The surface that this nanobody covered was mostly one face of a helix, charged at one end and more hydrophobic at the other, along with parts of a second helix and nearby strands. It belonged to an HMA domain-containing protein from a Gammaproteobacteria bacterium. All structures and outcomes here were predicted by computer, and none was measured experimentally.

Target sequence: MNMVQVYISETLNANRLRDVKDMMLTIPHVHNVEFNDKLPHDMLVEFDANYNVPISIVKKLENEGIHLDIISA

Starting nanobody: QVQLVESGGGLVQAGGTLKLSCAASGSVSSIIEMAWYRQAPGKQRELVASIYRYGTTNYADSVKGRFTISKDNAENTLYLRMNSLKPEDTAVYYCKATAVSDRETYDYWGQGTQVTVSS

This is the structural model for those sequences.
Amino acid sequence: MNMVQVYISETLNANRLRDVKDMMLTIPHVHNVEFNDKLPHDMLVEFDANYNVPISIVKKLENEGIHLDIISA
Amino acid sequence: QVQLVESGGGLVQAGGTLKLSCAASGSVSSIIEMAWYRQAPGKQRELVASIYRYGTTNYADSVKGRFTISKDNAENTLYLRMNSLKPEDTAVYYCKATAVSDRETYDYWGQGTQVTVSS
């Protein structure tokens, strides 16, 4: 199991942030997505290490007009 | 488990309006996305419109400005209002729901409803 930090460039309202979490949950092999209301630009994404999920995250969110960076620990 | 039942299909003249419904039942609180797909004879099934749990919508380019996806959370019902219908919109329309349970995603499909647009 791997984890990455997703940094979202836009300042999204609460409903849009919840939908972005749901968008990432629809990506194959994503197991969990978390964010802190006090830090609304950062999401932690847990996924199956056997798959290149970060590429899929970028494609999914950019298709929705969301700009992001993937940051590994 | 989620069950989906479509209704509202039929025969309509070009330029007309139709409203499709998809009633969801079962474990509906686990649904994070609902969508309409369509498949015309001899073509691949294609996404028409989708809506996420908190309101974000997406539309295929071919239907933008003519179709509106919406949902009624109290009734767990997905809608597709189709205006300015064209013969090219003729297809079987399918309701899809994506749910999350135990950190897994599951897709559920309805049986489909036929929409026929005459010239």
């Amino acid at each position: 199991m791997n984890m990455v930090q997703v940094y979202i460039s836009e300042t999204l309202n609460a409903n849009r942030l919840r939908d972005v979490k749901d968008m990432m949950l629809t990506i194959p092999h994503v197991h969990n997505v978390e964010f802190n209301d006090k830090l609304p630009h950062d999401m932690l994404v847990e996924f199956d290490a056997n798959y290149n999920v970060p590429i899929s995250i970028v494609k999914k969110l950019e298709n929705e007009g969301i700009h992001l960076d993937i940051i590994s620990a | 488990q989620v069950q989906l039942v479509e209704s509202g299909g039929g025969l309509v003249q070009a330029g007309g309006t139709l409203k499709l419904s998809c009633a969801a039942s079962g474990s509906v609180s686990s649904i994070i996305e609902m969508a309409w797909y369509r498949q015309a004879p001899g073509k691949q099934r294609e996404l028409v419109a989708s809506i996420y749990r908190y309101g974000t919508t997406n539309y295929a380019d071919s239907v933008k400005g003519r179709f509106t996806i919406s949902k009624d959370n109290a009734e767990n019902t997905l809608y597709l209002r189709m205006n300015s219908l064209k013969p090219e919109d003729t297809a079987v329309y399918y309701c899809k729901a994506t749910a999350v349970s135990d950190r897994e995603t599951y897709d559920y499909w309805g049986q489909g409803t036929q929409v026929t647009v005459s010239s």

Residues are numbered sequentially along each chain, without an antibody numbering scheme. Each variant carried one substitution in the binder and was compared with the parent sequence, the best design up to that point.

## Variant 1: R53→M

R53→M, in CDR2, ranked lower than the starting design and was dropped. Arginine had formed a salt bridge with the target's D22, whereas neutral methionine only grazed D19 and D22. The bridge from binder R103 to target E46 also disappeared, so lost charge pairing probably explained the result.

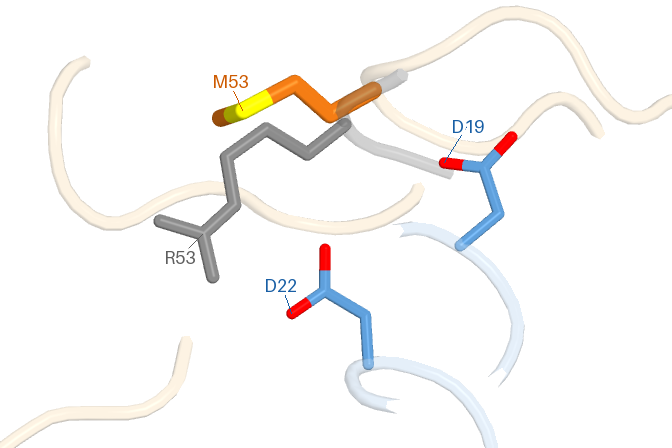
R53→M beside target D19 and D22, with the old side chain in gray, the new one in orange and target residues in blue. Only one of the repeated predictions is pictured each time, with dashes for its possible hydrogen bonds; only those that persist from model to model count as bonds in the text.

## Variant 2: V100→A

V100→A, in CDR3, brought a predicted gain and became the parent sequence. Valine had rested against the target's L25, while alanine made no lasting contact. The contacts alone did not explain the improvement.

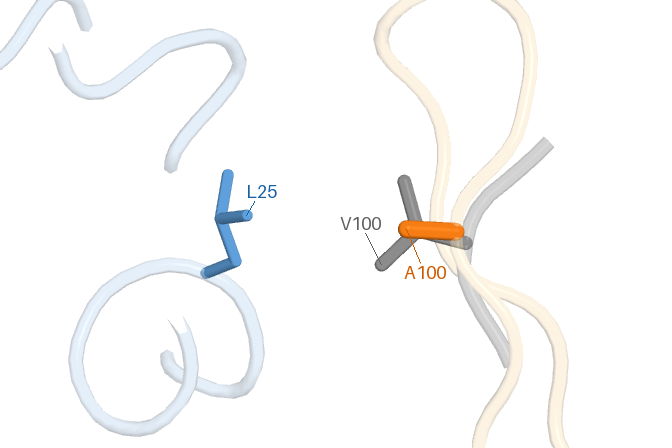
V100→A near target L25.

## Variant 3: Y52→F

Y52→F, in CDR2, left the ranking about level and was not adopted. Tyrosine had lain across target D19, D22 and M23 and hydrogen-bonded to K60. Phenylalanine lost that bond but covered the same patch and reached target T26, which binder I32 stopped touching. The hydroxyl appeared dispensable.

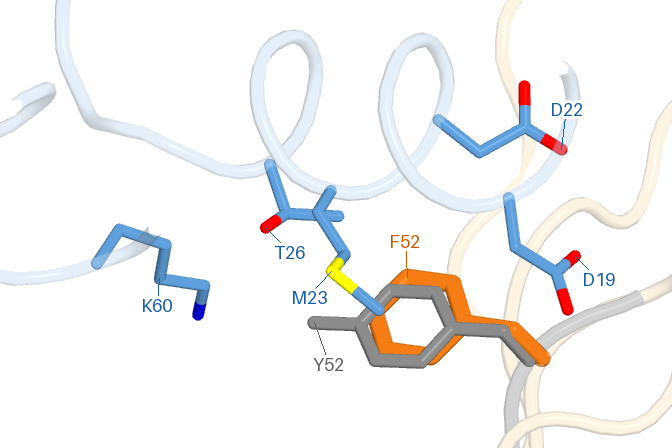
Y52→F with target D19, D22, M23, T26 and K60.

## Variant 4: Y52→I

Y52→I underperformed badly in silico and was discarded. Without the ring over target D19, D22 and M23, the binder could not be placed reliably. A branched aliphatic side chain may have been a poor replacement for a flat aromatic face.

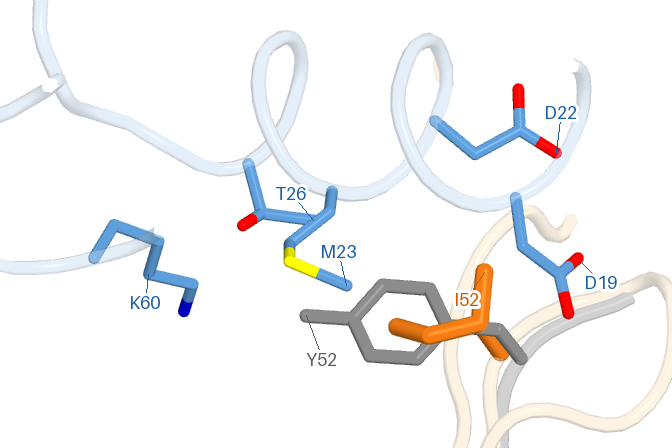
Y52→I alongside target D19, D22, M23, T26 and K60.

## Variant 5: T56→S

T56→S, in CDR2, outperformed the parent sequence in silico and was carried forward. Serine kept threonine's side-chain and backbone hydrogen bonds to target D19, gave up contact with M23 and added a hydrogen bond to R16. Removing the methyl group may have let the hydroxyl settle between these charged residues.

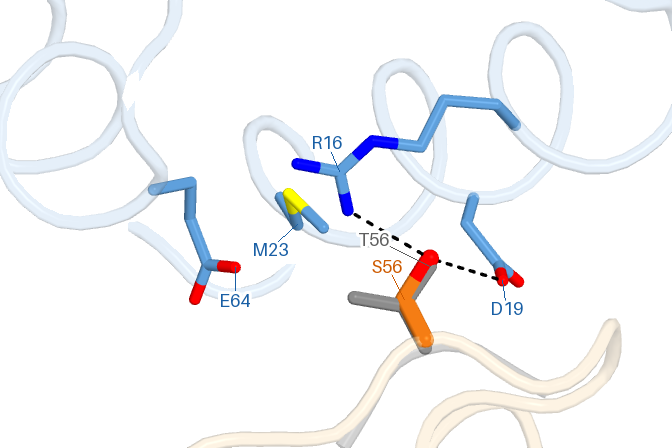
T56→S among target R16, D19, M23 and E64.

## Variant 6: D102→N

D102→N made little difference to the ranking, so the parent sequence stayed. Neither residue at this CDR3 position engaged the target consistently, which probably explained why removing the charge mattered so little.

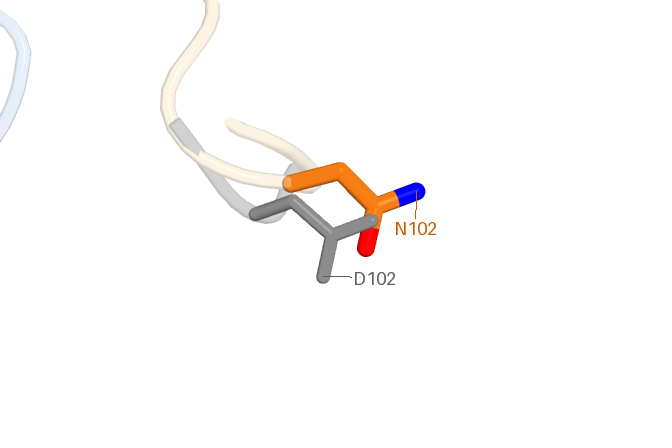
D102→N, with no target residue near enough to be drawn.

## Variant 7: Y54→T

A large predicted loss followed Y54→T in CDR2, and tyrosine was retained. It had leaned against target N15, R18 and D19, with a backbone hydrogen bond to D19. Threonine yielded no trustworthy binding arrangement, perhaps because it was too small to cover this end of the helix.

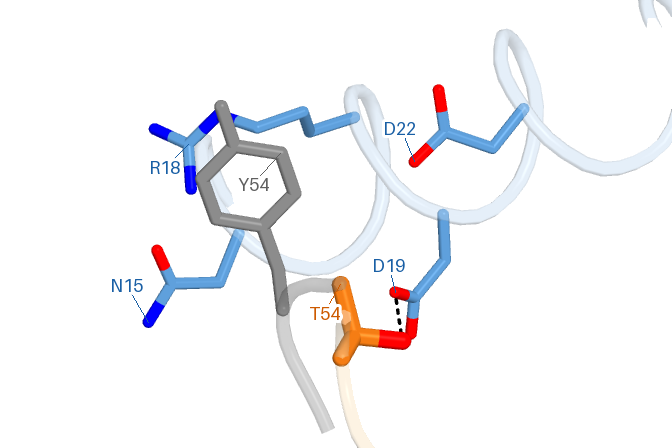
Y54→T with target N15, R18, D19 and D22.

## Variant 8: R53→K

R53→K ranked on a par with the parent sequence and was not kept. Lysine only brushed target D19 and D22, without arginine's salt bridge. Methionine had made similarly faint contact yet ranked lower, suggesting that a positive charge near these aspartates mattered more than the bridge itself.

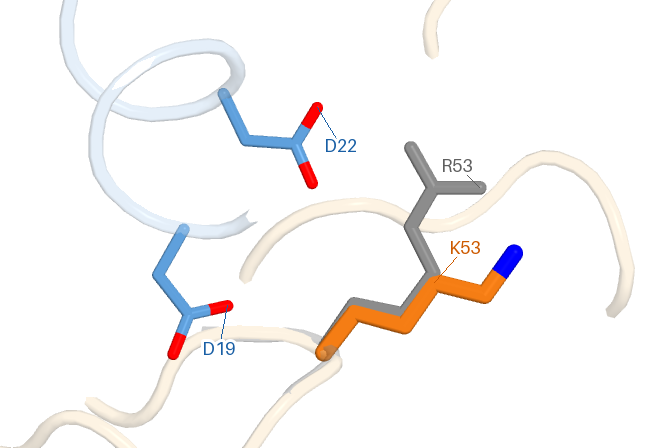
R53→K next to target D19 and D22.

## Variant 9: Y52→V

Y52→V was expected to reduce affinity sharply and was rejected. Where tyrosine had covered target D19, D22 and M23, valine left the binder's placement uncertain. As with isoleucine, hydrophobicity alone seemed insufficient.

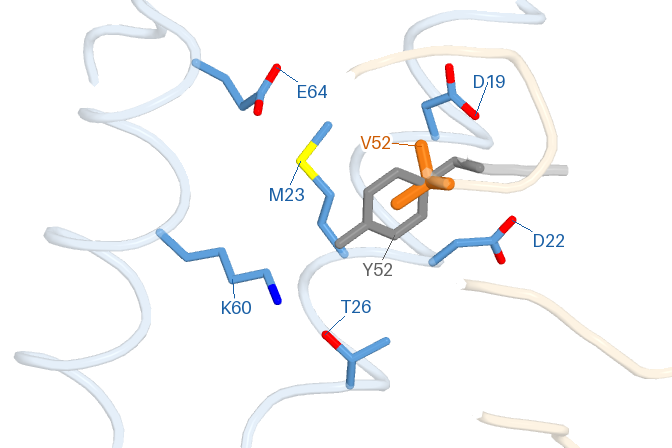
Y52→V with target D19, D22, M23, T26, K60 and E64.

## Variant 10: A100→H

A100→H ranked higher and joined S56 in the new parent sequence. Alanine had lacked a stable partner, but histidine nestled against target L25 and H31 and hydrogen-bonded to their backbones. Binder I32 also reached L25, while binder T105 bonded to the L25 backbone and touched target T26. The ring may have helped seat CDR3 at this end of the helix.

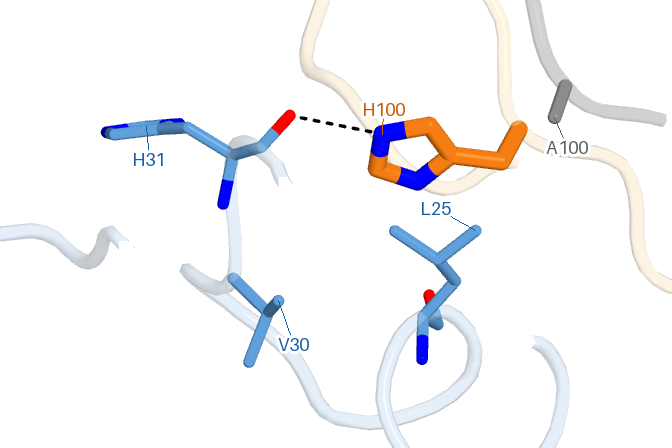
A100→H beside target L25, V30 and H31.

## Variant 11: N58→R

N58→R, in CDR2, was roughly neutral in silico and was set aside. Asparagine's hydrogen bond to target E64 gave way to contact between arginine and target N63. Despite the opposite charges, no salt bridge to E64 appeared.

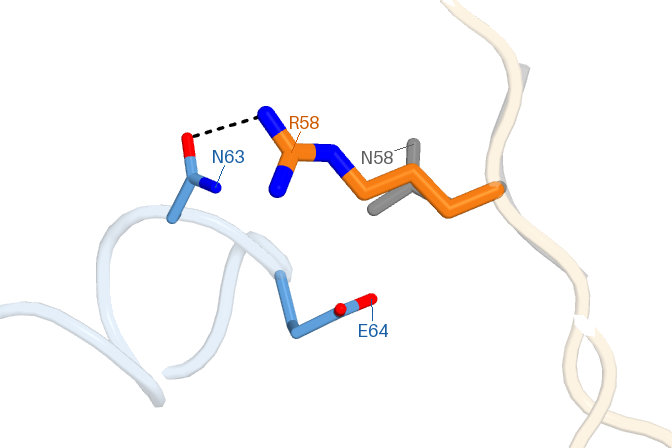
N58→R near target N63 and E64.

## Variant 12: H100→I

H100→I ranked far lower, and histidine stayed. Isoleucine still touched target L25 but lost H31 and the hydrogen bonds to the target backbone. Elsewhere, binder I32 left L25, binder R53 lost a backbone bond to target D19, and binder N58 touched target E64 without bonding. Since valine had also trailed alanine, branching close to the backbone seemed unwelcome here.

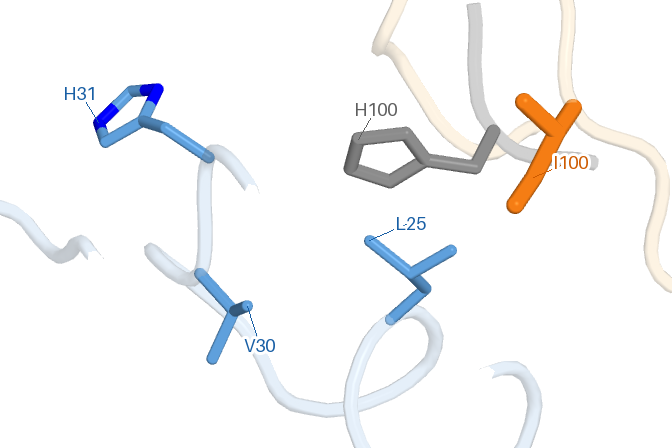
H100→I with target L25, V30 and H31.

## Variant 13: R53→Y

R53→Y produced a large predicted loss and was dropped. Arginine had supplied a salt bridge to target D22 and a backbone hydrogen bond to D19. Tyrosine held no persistent contact, and the binder shifted. A bulky, uncharged ring probably suited this acidic spot poorly.

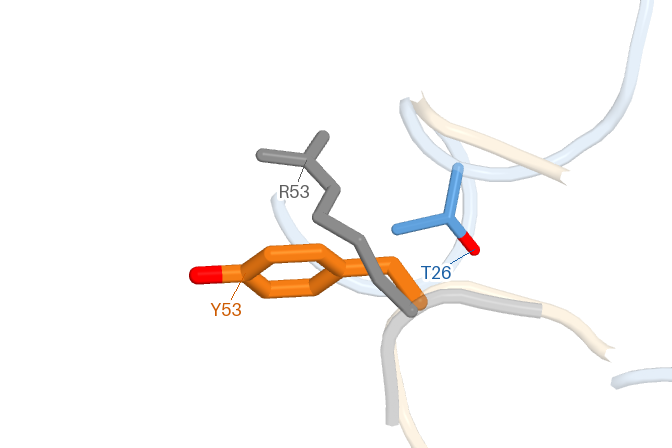
R53→Y near target T26, with the old binder laid onto the new pose.

## Variant 14: Y52→R

Y52→R fell far below the parent sequence in the ranking and was discarded. The binder sat differently, trading tyrosine's contacts for a salt bridge to target D22 and contact with target R18. Repulsion between the neighbouring arginines may have compounded the loss of the ring.

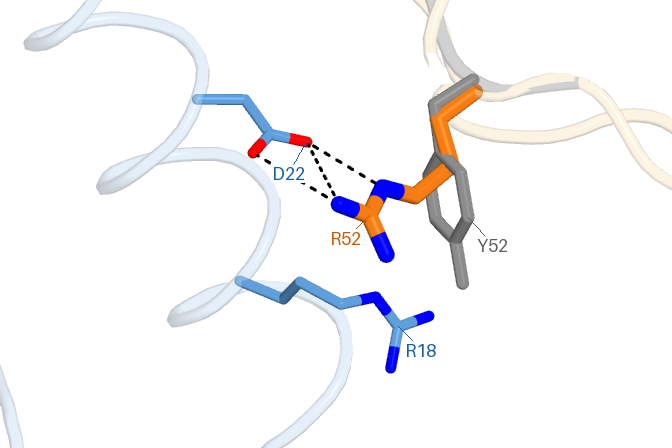
Y52→R with target R18 and D22, the old binder superimposed on the new pose.

## Variant 15: Y54→F

With Y54→F, the ranking hardly moved, and the parent sequence stood. Phenylalanine preserved the contacts with target N15, R18 and D19, including the backbone hydrogen bond, while binder E33 picked up target T26. Set beside the threonine result, this pointed to the ring as the useful part of tyrosine.

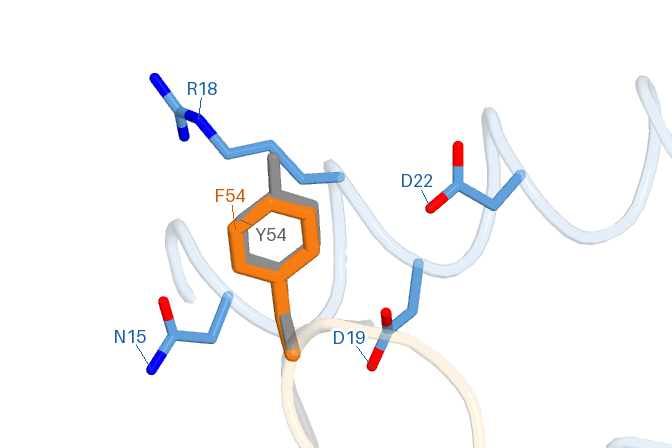
Y54→F against target N15, R18, D19 and D22.

## Variant 16: Y52→H

Y52→H underperformed by a wide margin in silico and was not kept. No dependable model of the complex emerged. Although aromatic, histidine may have been too small or too polar to replace tyrosine over target D19, D22 and M23.

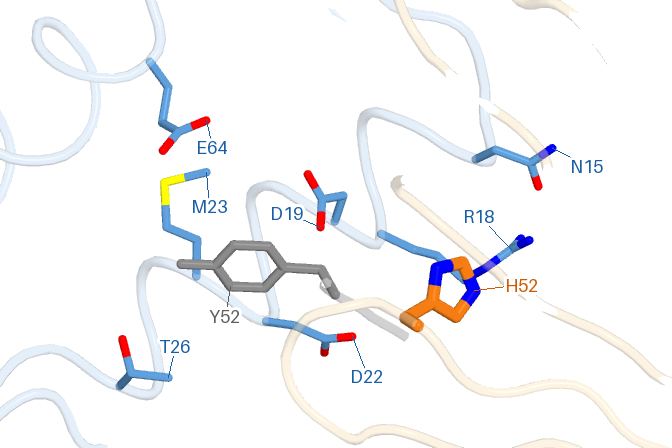
Y52→H amid target N15, R18, D19, D22, M23, T26 and E64.

## Variant 17: G55→T

G55→T, in CDR2, gave neither a clear predicted gain nor a loss, so glycine remained. The hydrogen bond to target D19 survived, as was plausible for a bond made through the backbone. Binder N58 lost its hydrogen bond to target E64 at no evident net cost.

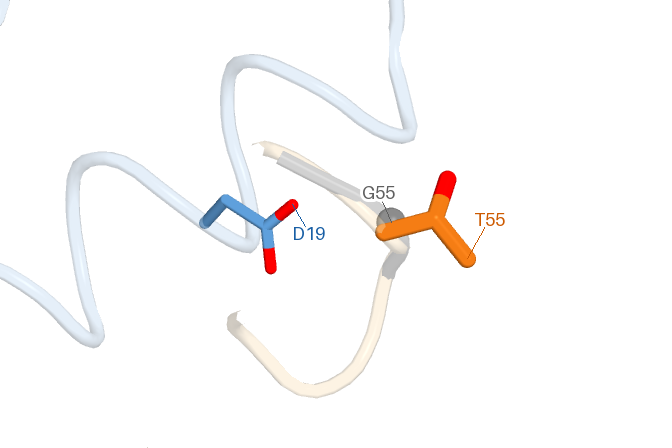
G55→T beside target D19.

## Variant 18: H100→F

H100→F roughly matched the parent sequence in silico and did not replace it. Phenylalanine lay against target L25 and H31 without histidine's hydrogen bonds. A flat ring spanning these residues therefore seemed sufficient.

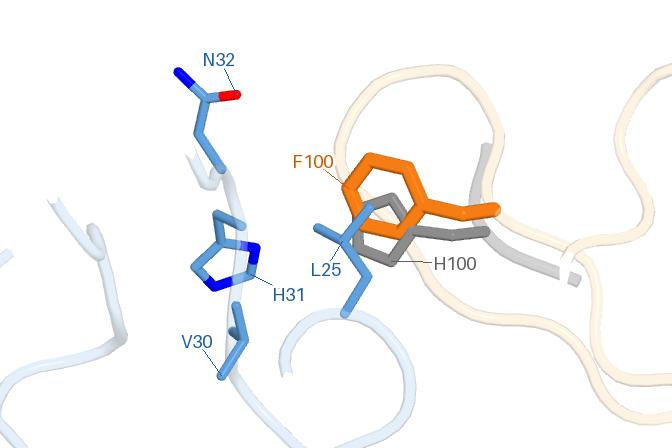
H100→F with target L25, V30, H31 and N32.

## Variant 19: R103→D

R103→D, in CDR3, was expected to reduce affinity and was rejected. Aspartate still touched target H31 but lost arginine's backbone hydrogen bond to it and the salt bridge to target E46. Binder H100 also lost its bond to the target's L25 backbone. Reversing the charge near E46 was a likely cause.

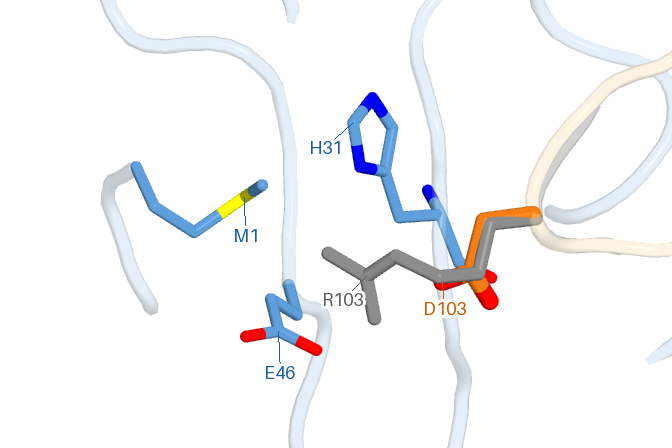
R103→D with target M1, H31 and E46.

## The resulting design

The best design was variant 10, which ranked far higher than the start. It carried T56→S and V100→H, the latter reached by way of alanine, and its interface was predicted with confidence.

Final nanobody: QVQLVESGGGLVQAGGTLKLSCAASGSVSSIIEMAWYRQAPGKQRELVASIYRYGSTNYADSVKGRFTISKDNAENTLYLRMNSLKPEDTAVYYCKATAHSDRETYDYWGQGTQVTVSS

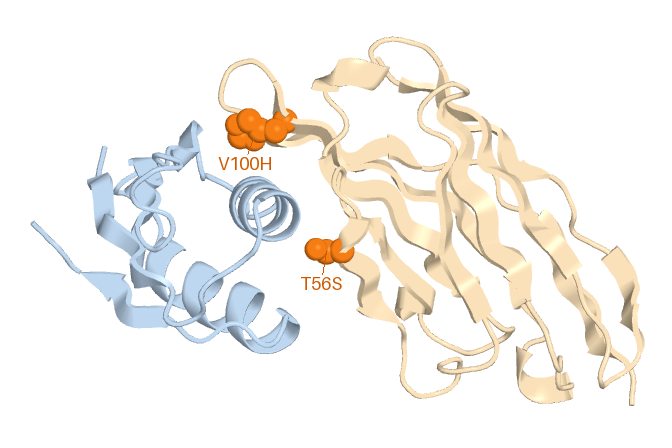
The whole final complex, with the target in pale blue, the binder in pale orange and the side chains changed from the start as orange spheres.

## What this target wants from a binder

Along the target helix, the predictions favored aromatic rings at binder positions 52, over D19, D22 and M23, and 54, against N15, R18 and D19. Tyrosine or phenylalanine served at either. They also favored arginine or lysine at 53, near target D22, and serine over threonine at 56, between target R16 and D19. Backbone hydrogen bonds from this CDR2 stretch converged on D19.

In CDR3, the predictions favored histidine or phenylalanine at 100, against target L25 and H31, and arginine at 103, opposite target E46. Binder positions 55, 58 and 102 each tolerated the one alternative tried.

The predicted choices to avoid were isoleucine, valine, histidine or arginine at 52, methionine or tyrosine at 53, threonine at 54, valine or isoleucine at 100, and aspartate at 103.